Substitutions in a minibinder against a DUF5666 protein

The target was a DUF5666 domain-containing protein, possibly a single domain of it, from unclassified Candidatus Aminicenantes.

Target sequence: MKAHRWPVLAGLLLVLGPTAAEETRTFVVTGNSAWTDTGIDVIQGQAIEFTAEGMISLQKGNPQADCGPDGYDLRTVQQPLADCNLGALIGKVVIAVTVIKDKKTGKEKHEEAAELFPIGARNRVEMPVKGRLFLGVNELVIGDNAGQFMVTIVTDPE

Starting minibinder, 63 residues: QKNYSPAQQKEINRLKVYLPILSSKYEIAKEESGSGIYSKEFTDAQKEELKELYKELERVMSQ

Structure prediction before any mutation:
Amino acid sequence: MKAHRWPVLAGLLLVLGPTAAEETRTFVVTGNSAWTDTGIDVIQGQAIEFTAEGMISLQKGNPQADCGPDGYDLRTVQQPLADCNLGALIGKVVIAVTVIKDKKTGKEKHEEAAELFPIGARNRVEMPVKGRLFLGVNELVIGDNAGQFMVTIVTDPE
Amino acid sequence: QKNYSPAQQKEINRLKVYLPILSSKYEIAKEESGSGIYSKEFTDAQKEELKELYKELERVMSQ
Repeated sequence: MKAHRWPVLAGLLLVLGPTAAEETRTFVVTGNSAWTDTGIDVIQGQAIEFTAEGMISLQKGNPQADCGPDGYDLRTVQQPLADCNLGALIGKVVIAVTVIKDKKTGKEKHEEAAELFPIGARNRVEMPVKGRLFLGVNELVIGDNAGQFMVTIVTDPE
Repeated sequence: QKNYSPAQQKEINRLKVYLPILSSKYEIAKEESGSGIYSKEFTDAQKEELKELYKELERVMSQ
């Protein structure tokens, strides 16, 4: 009873492991950009793996102001995410943008609902909410920044 | 040359690196506050933070 051809069973194993099991995308995050839109829509609890490398300057022309994606061991009023190093790589999931028109002046106001989270040089993060994923640096004043991070994002196929 | 303890010297070195970085950020935010990007509340907080850090540097160096 040695009739079953294991070549057929080996072919079945190949069907179970397609080469496109995970999606990998790479983004450039410049130190002087507010937020980089990844174009990735995420759902709550979705696990995403981040790795980052490179160097930014928190003050162009000051060699002591260079940092990697883990940032400076410094906490200031000058950062969006208080519990994260200044200049570190961070993420944001934008849930909704509400446009409110002031009927007195006719001006439009855009209100963003978002959740921020730390990334650094390497992190595996469960997405806190459903929304659009953005990348940035943990600094509010970026006009004197330079350099960039190269960020790799690994997601599962939908 | 310096009579500071290792811990004092470490703090002095940190503050001497941080203060120029944070001061430059404050000046930029102050110049751009009229555009609505940075509120007066934010630039006031930056100013107070810098004031406290300079006081800390002076205190550590005067020991």

The site lay in target loops, spanning Leu58 to Ala65, Tyr72 to Gln78 and Glu139 to Asn145, which the binder faced with two helices and a loop. All structures and binding changes here were computed, not measured. Each mutant was made from, and compared with, the best design so far, called the working design.

1. With lysine 16 changed to glutamine, proline 20 to serine and threonine 43 to isoleucine, predicted binding was far worse than for the starting design, and no reliable pose emerged. Of these binder residues, only Pro20 had made a steady contact, a backbone hydrogen bond to target Gln59. The contacts did not explain the loss.

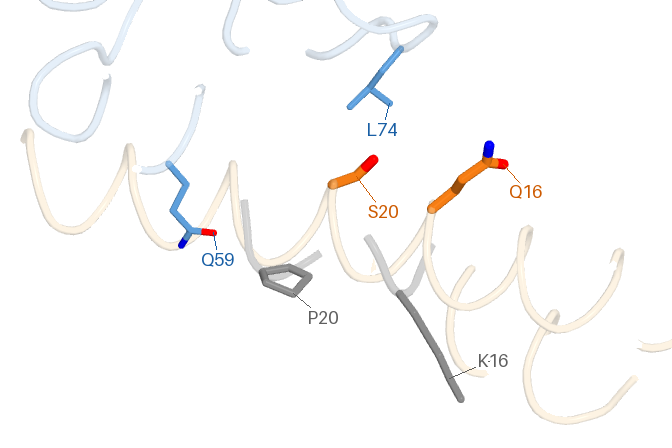
Proline 20 to serine and lysine 16 to glutamine, overlaid on the earlier pose near target Gln59 and Leu74, with old side chains gray, new ones orange and target residues blue. Dashes in these pictures mark polar contacts in a single prediction; the description keeps to bonds found in a majority of the models.

2. The mutant combining proline 20 to threonine, isoleucine 21 to tyrosine and glutamine 46 to lysine was predicted to engage the target far less strongly, and could not be placed with confidence. Binder Ile21 had rested against target Ala65, and binder Gln46 had hydrogen-bonded to target Gln78. A bulky ring or a new charge may have fitted poorly, but neither was tested alone.

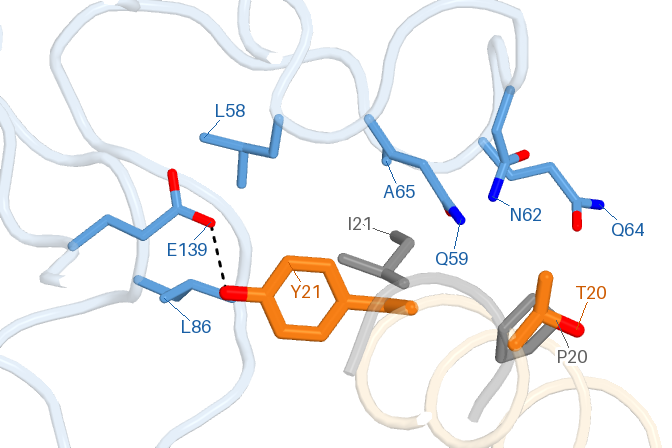
Isoleucine 21 to tyrosine and proline 20 to threonine, near target Gln59, Gln64 and Ala65.

3. Proline 20 to aspartate was computed to be favorable for binding, and this mutant became the working design. The backbone hydrogen bond to target Gln59 persisted. Binder Ile21 gained contact with target Tyr72 and binder Leu22 with target Gln78, while binder Val17 left Tyr72 and binder Lys25 stopped packing against target Asp144. Removing the rigid proline may have let the first helix settle differently.

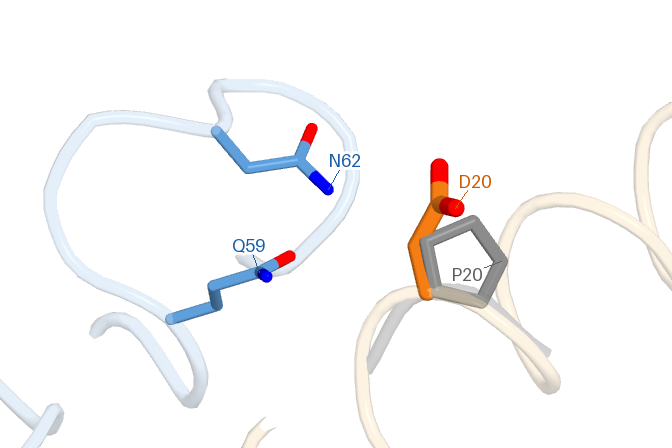
Proline 20 to aspartate, near target Gln59 and Asn62.

4. Our calculations indicated that lysine 25 to glutamine strongly disfavored complex formation. The binder's lysine had formed salt bridges with target Glu139 and Asp144, and hydrogen bonds to Asn145 and the backbones of Leu58 and Val141. Glutamine managed only a hydrogen bond to Glu139 and contact with Val141. Shorter and neutral, it apparently could not satisfy this acidic pocket.

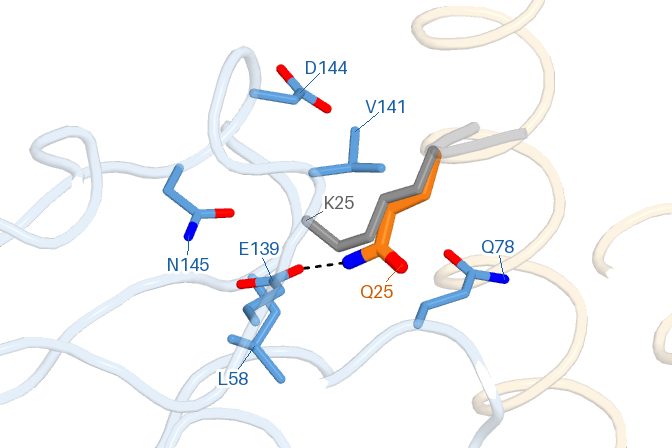
Lysine 25 to glutamine, among target Leu58, Glu139, Val141, Asp144 and Asn145.

5. With leucine 22 changed to isoleucine, lysine 25 to arginine and phenylalanine 42 to tyrosine, modelled binding was far worse, with no dependable pose. Binder Leu22 had lain against target Leu74, Thr76 and Gln78, and binder Phe42 against target Gln78, Leu140 and Val141. Arginine kept the charge, but its broad tip may not have fitted the lysine pocket. The three effects could not be separated.

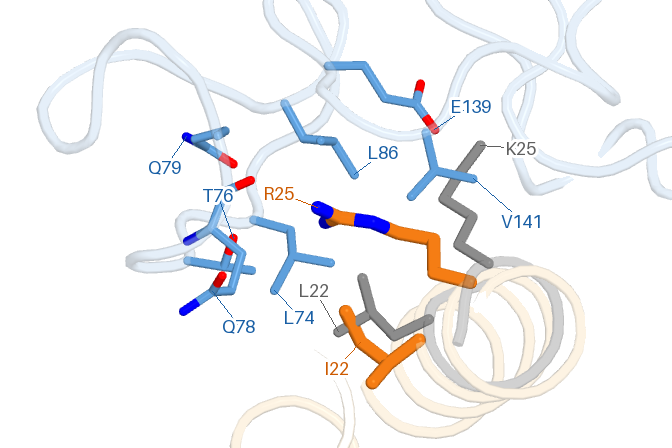
Lysine 25 to arginine and leucine 22 to isoleucine, near target Leu74, Thr76, Glu139 and Val141.

6. The mutant carrying tyrosine 18 to isoleucine, isoleucine 21 to leucine and lysine 25 to arginine was predicted to bind far less strongly, and its placement was uncertain. Two of the changes affected binder residues that had touched target Tyr72. Arginine had now appeared in two severe losses, suggesting without proving that charge alone was insufficient at position 25.

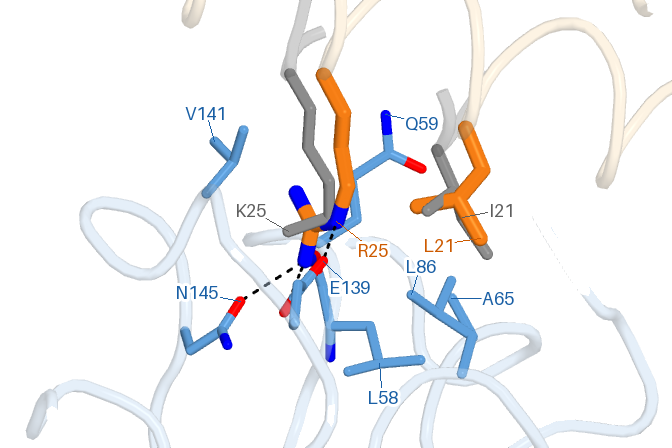
Lysine 25 to arginine and isoleucine 21 to leucine, near target Leu58, Ala65, Glu139 and Asn145.

7. Isoleucine 21 to threonine was predicted to be highly unfavorable for binding, and the model found no convincing complex. The binder's isoleucine had covered target Ala65 and Tyr72. Threonine is also branched, but smaller and polar, so this patch probably needed a full hydrophobic side chain.

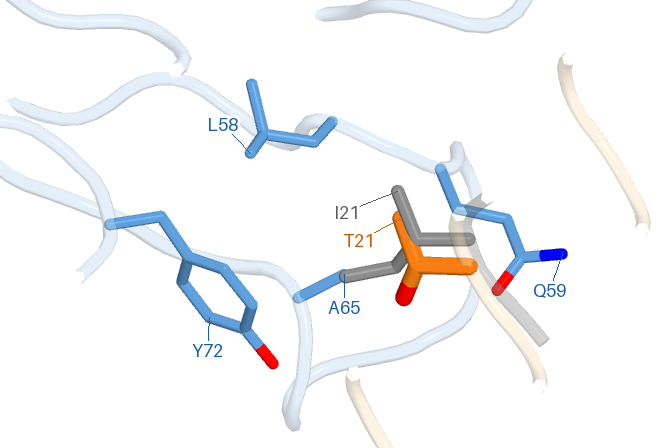
Isoleucine 21 to threonine, near target Ala65 and Tyr72.

8. Our calculations indicated that glutamate 49 to serine disfavored complex formation. From the binder's second helix, glutamate had lain along target Thr76 and Val77, hydrogen-bonding to the former and to the backbone of the latter. Serine only grazed Thr76, and binder Leu22 and Gln46 lost their hydrogen bonds to target Gln78. The longer side chain seemed to secure this whole loop.

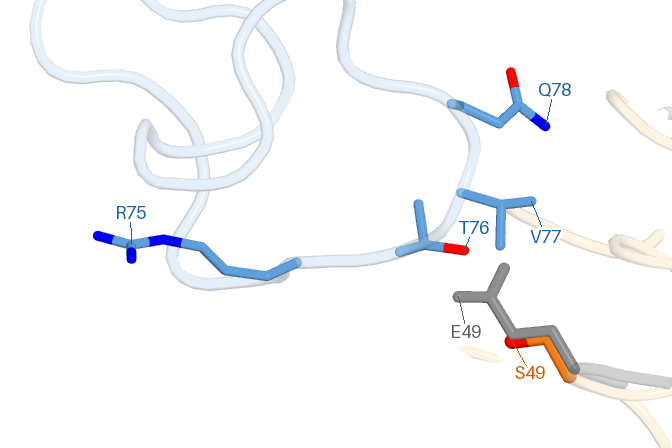
Glutamate 49 to serine, beside target Thr76, Val77 and Gln78.

9. With tyrosine 18 changed to isoleucine, serine 39 to threonine and tyrosine 54 to arginine, the target was engaged better in the prediction, and all three were carried into the working design. Binder Ile18 kept the hydrophobic contact with target Leu74, but gave up the tyrosine's contact with Tyr72 and its hydrogen bond to the Asp73 backbone. Binder positions 39 and 54 had no steady contacts before or after. The contacts did not account for the gain, and no single substitution could be credited.

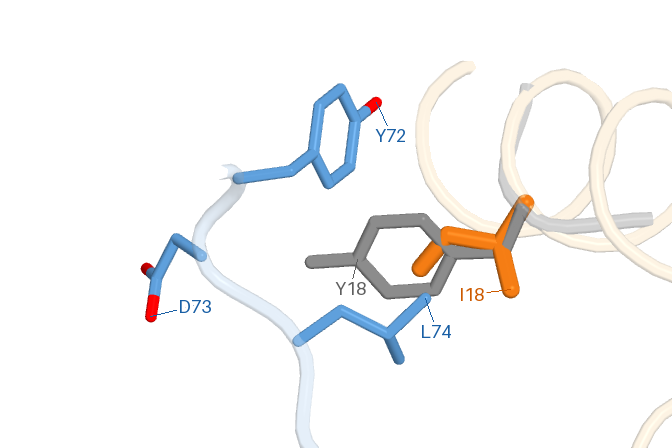
Tyrosine 18 to isoleucine, near target Tyr72, Asp73 and Leu74.

10. The mutant with isoleucine 18 to threonine, tyrosine 38 to histidine and glutamate 49 to aspartate was predicted to engage the target less strongly. Binder Thr18 still met target Leu74, but in the binder's loop, His38 lost the tyrosine's hydrogen bond to the target Leu140 backbone. Binder Asp49 held target Val77 but not Thr76, and binder Leu22 lost target Gln78. This echoed serine 49, hinting again that reach mattered.

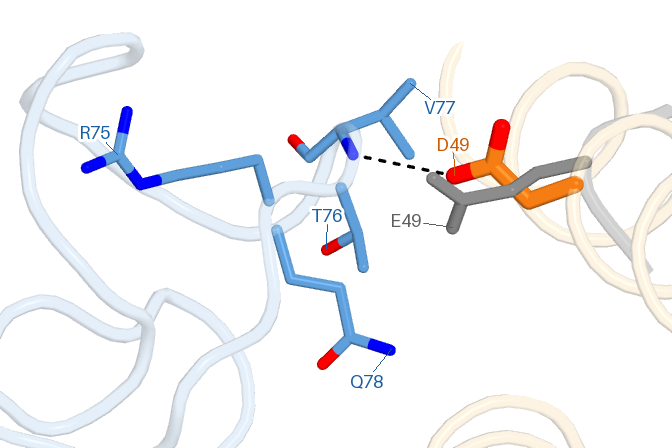
Glutamate 49 to aspartate, beside target Thr76, Val77 and Gln78.

11. Tyrosine 38 to arginine was computed to be roughly neutral for binding, and the working design was kept. Arginine preserved the hydrogen bond to the target Leu140 backbone but lost the ring's contact with target Val141, which therefore appeared dispensable.

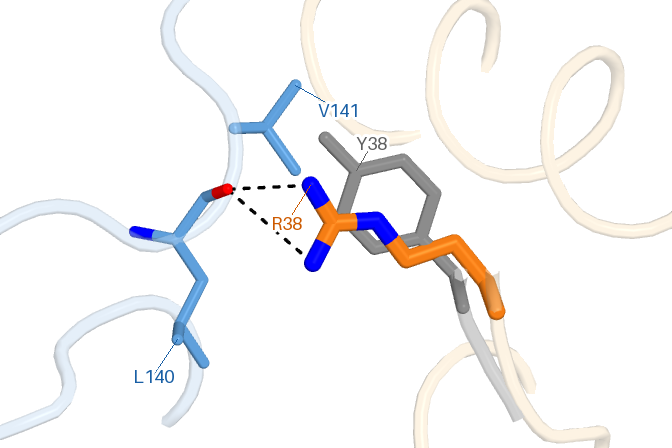
Tyrosine 38 to arginine, near target Leu140 and Val141.

12. Our calculations indicated that leucine 22 to asparagine disfavored complex formation. The binder's leucine had nestled among target Leu74, Thr76 and Gln78, with a backbone hydrogen bond to Gln78. Asparagine merely brushed the first two, and binder Gln46 also lost hold of Gln78. A polar amide was probably a poor replacement for leucine's nonpolar surface.

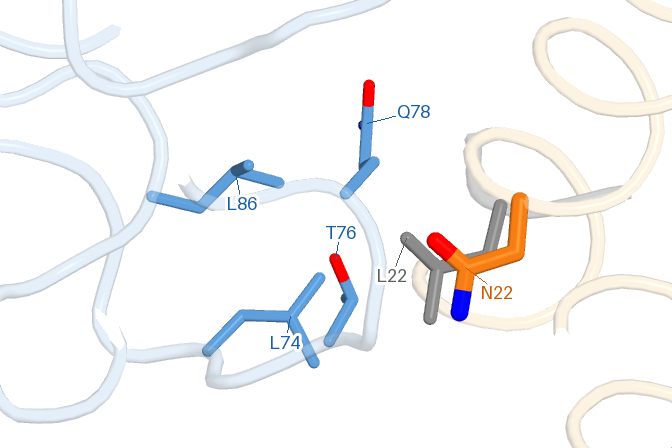
Leucine 22 to asparagine, among target Leu74, Thr76 and Gln78.

13. With isoleucine 18 changed to valine, aspartate 20 to serine and tyrosine 38 to glutamine, predicted binding was about as good as for the working design, which was retained. Binder Val18 kept target Leu74, and binder Ser20, like the aspartate, hydrogen-bonded to target Gln59. Binder Gln38 hardly reached target Leu140 or Val141, so even the hydrogen bond from position 38 seemed optional. Serine 20 was tolerated here, making it a less likely sole cause of the loss in mutant 1.

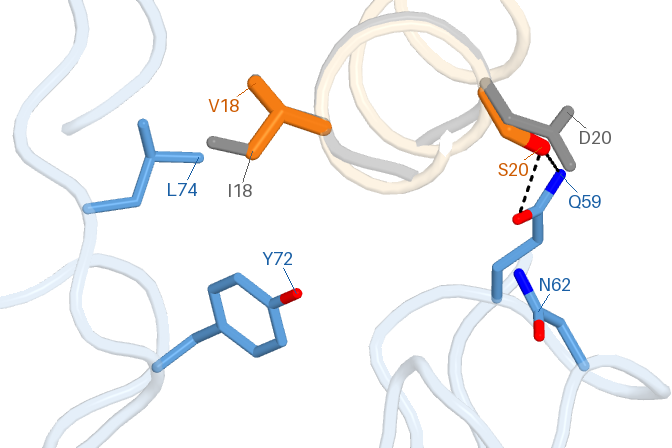
Aspartate 20 to serine and isoleucine 18 to valine, near target Gln59 and Leu74.

14. The mutant combining isoleucine 18 to threonine, isoleucine 21 to valine and tyrosine 38 to proline was predicted to bind far less strongly. Binder Thr18 stayed on target Leu74, but binder Val21 touched target Gln59 instead of Ala65 and Tyr72, and binder Pro38 made no lasting contact. Shrinking position 21 was a plausible cause, given mutant 7, though proline could also have distorted the loop.

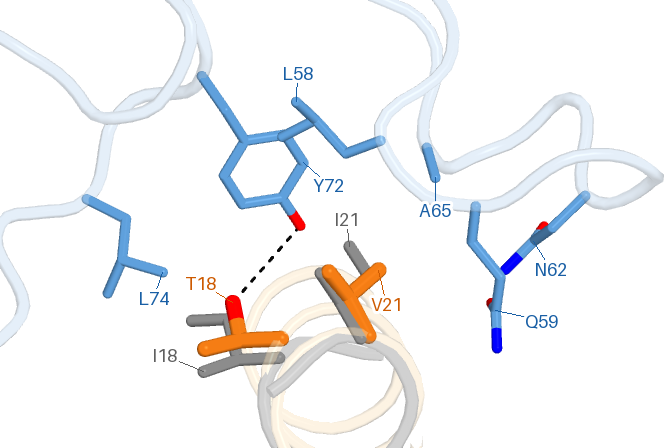
Isoleucine 21 to valine and isoleucine 18 to threonine, near target Gln59, Ala65, Tyr72 and Leu74.

15. Together, leucine 22 to isoleucine, phenylalanine 42 to glycine and glutamate 49 to glutamine were unfavorable for predicted binding. Binder Ile22 kept target Leu74 and Thr76 but lost Gln78. Glycine removed the ring that had spanned target Gln78, Leu140 and Val141, and may have weakened the second helix. Binder Gln49 bonded to the backbones of target Arg75 and Val77 but lost Thr76. Any of these could have contributed.

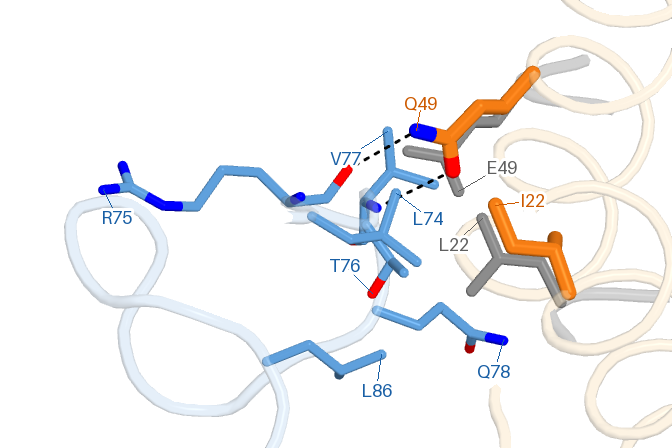
Glutamate 49 to glutamine and leucine 22 to isoleucine, along target Leu74 to Gln78.

16. Our calculations indicated that serine 24 to asparagine, phenylalanine 42 to tyrosine and alanine 45 to serine jointly disfavored complex formation. Binder position 24 switched its hydrogen bond from target Gln59 to Asp144, while position 45 remained at the fringe of target Val77. Binder Tyr42 lost target Val141, perhaps because its hydroxyl suited that nonpolar surface poorly, and binder Leu22 lost its backbone bond to target Gln78.

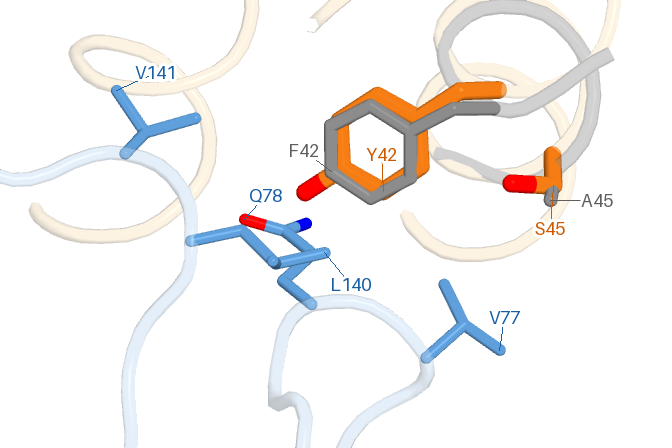
Phenylalanine 42 to tyrosine and alanine 45 to serine, near target Val77, Gln78, Leu140 and Val141.

17. With aspartate 20 changed to valine, isoleucine 21 to leucine and glutamate 49 to glutamine, modelled binding was worse than for the working design. Binder Val20 lost the hydrogen bond to target Gln59, and binder Leu21 moved from target Ala65 and Tyr72 to Leu58. Binder Gln49 still touched target Thr76 but no longer hydrogen-bonded to it, and binder Leu22 lost target Gln78. No one change could be blamed.

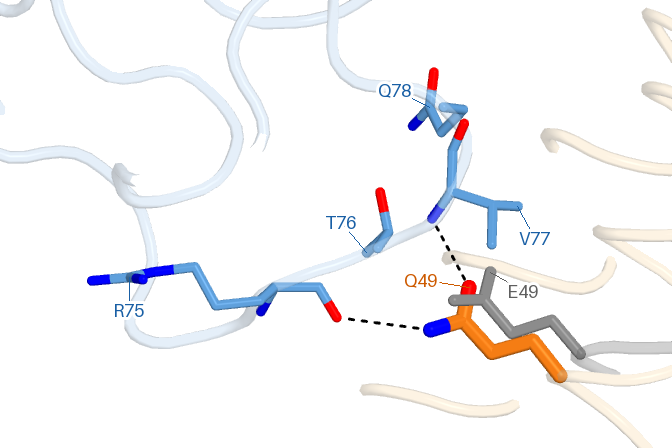
Glutamate 49 to glutamine, beside target Arg75, Thr76 and Val77.

Mutant 9 was the best design overall, with a confidently modelled interface and far better predicted binding than the start. It carried tyrosine 18 to isoleucine, proline 20 to aspartate, serine 39 to threonine and tyrosine 54 to arginine.

Final sequence: QKNYSPAQQKEINRLKVILDILSSKYEIAKEESGSGIYTKEFTDAQKEELKELRKELERVMSQ

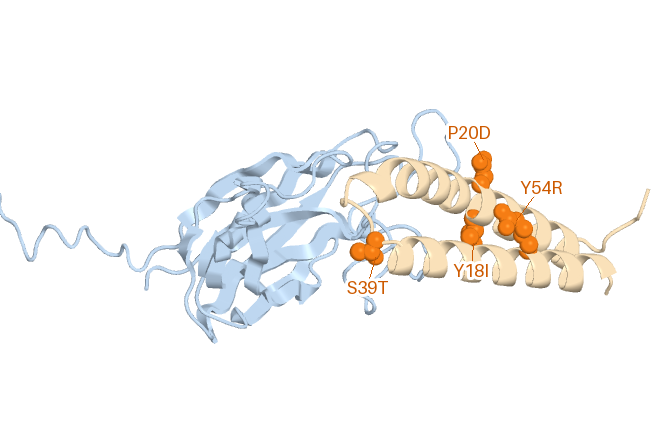
The final complex, with the target pale blue, the binder pale orange and side chains that differ from the start as orange spheres.

The predictions favored lysine at binder position 25, in the acidic pocket of target Glu139 and Asp144, and hydrophobic Ile21 and Leu22, covering target Ala65 and Tyr72 and target Leu74, Thr76 and Gln78, respectively. They also favored the long, acidic binder Glu49 against target Thr76 and Val77. Binder Phe42 and Gln46 helped enclose target Gln78, although they were changed only in combinations. Small polar residues suited binder position 20 beside target Gln59, isoleucine or valine served at position 18 against target Leu74, and position 38 accepted arginine or glutamine. The changes to avoid were replacing Lys25, making position 21 or 22 polar, and shortening Glu49. Even conservative swaps at these four positions appeared only in mutants with weaker predicted binding.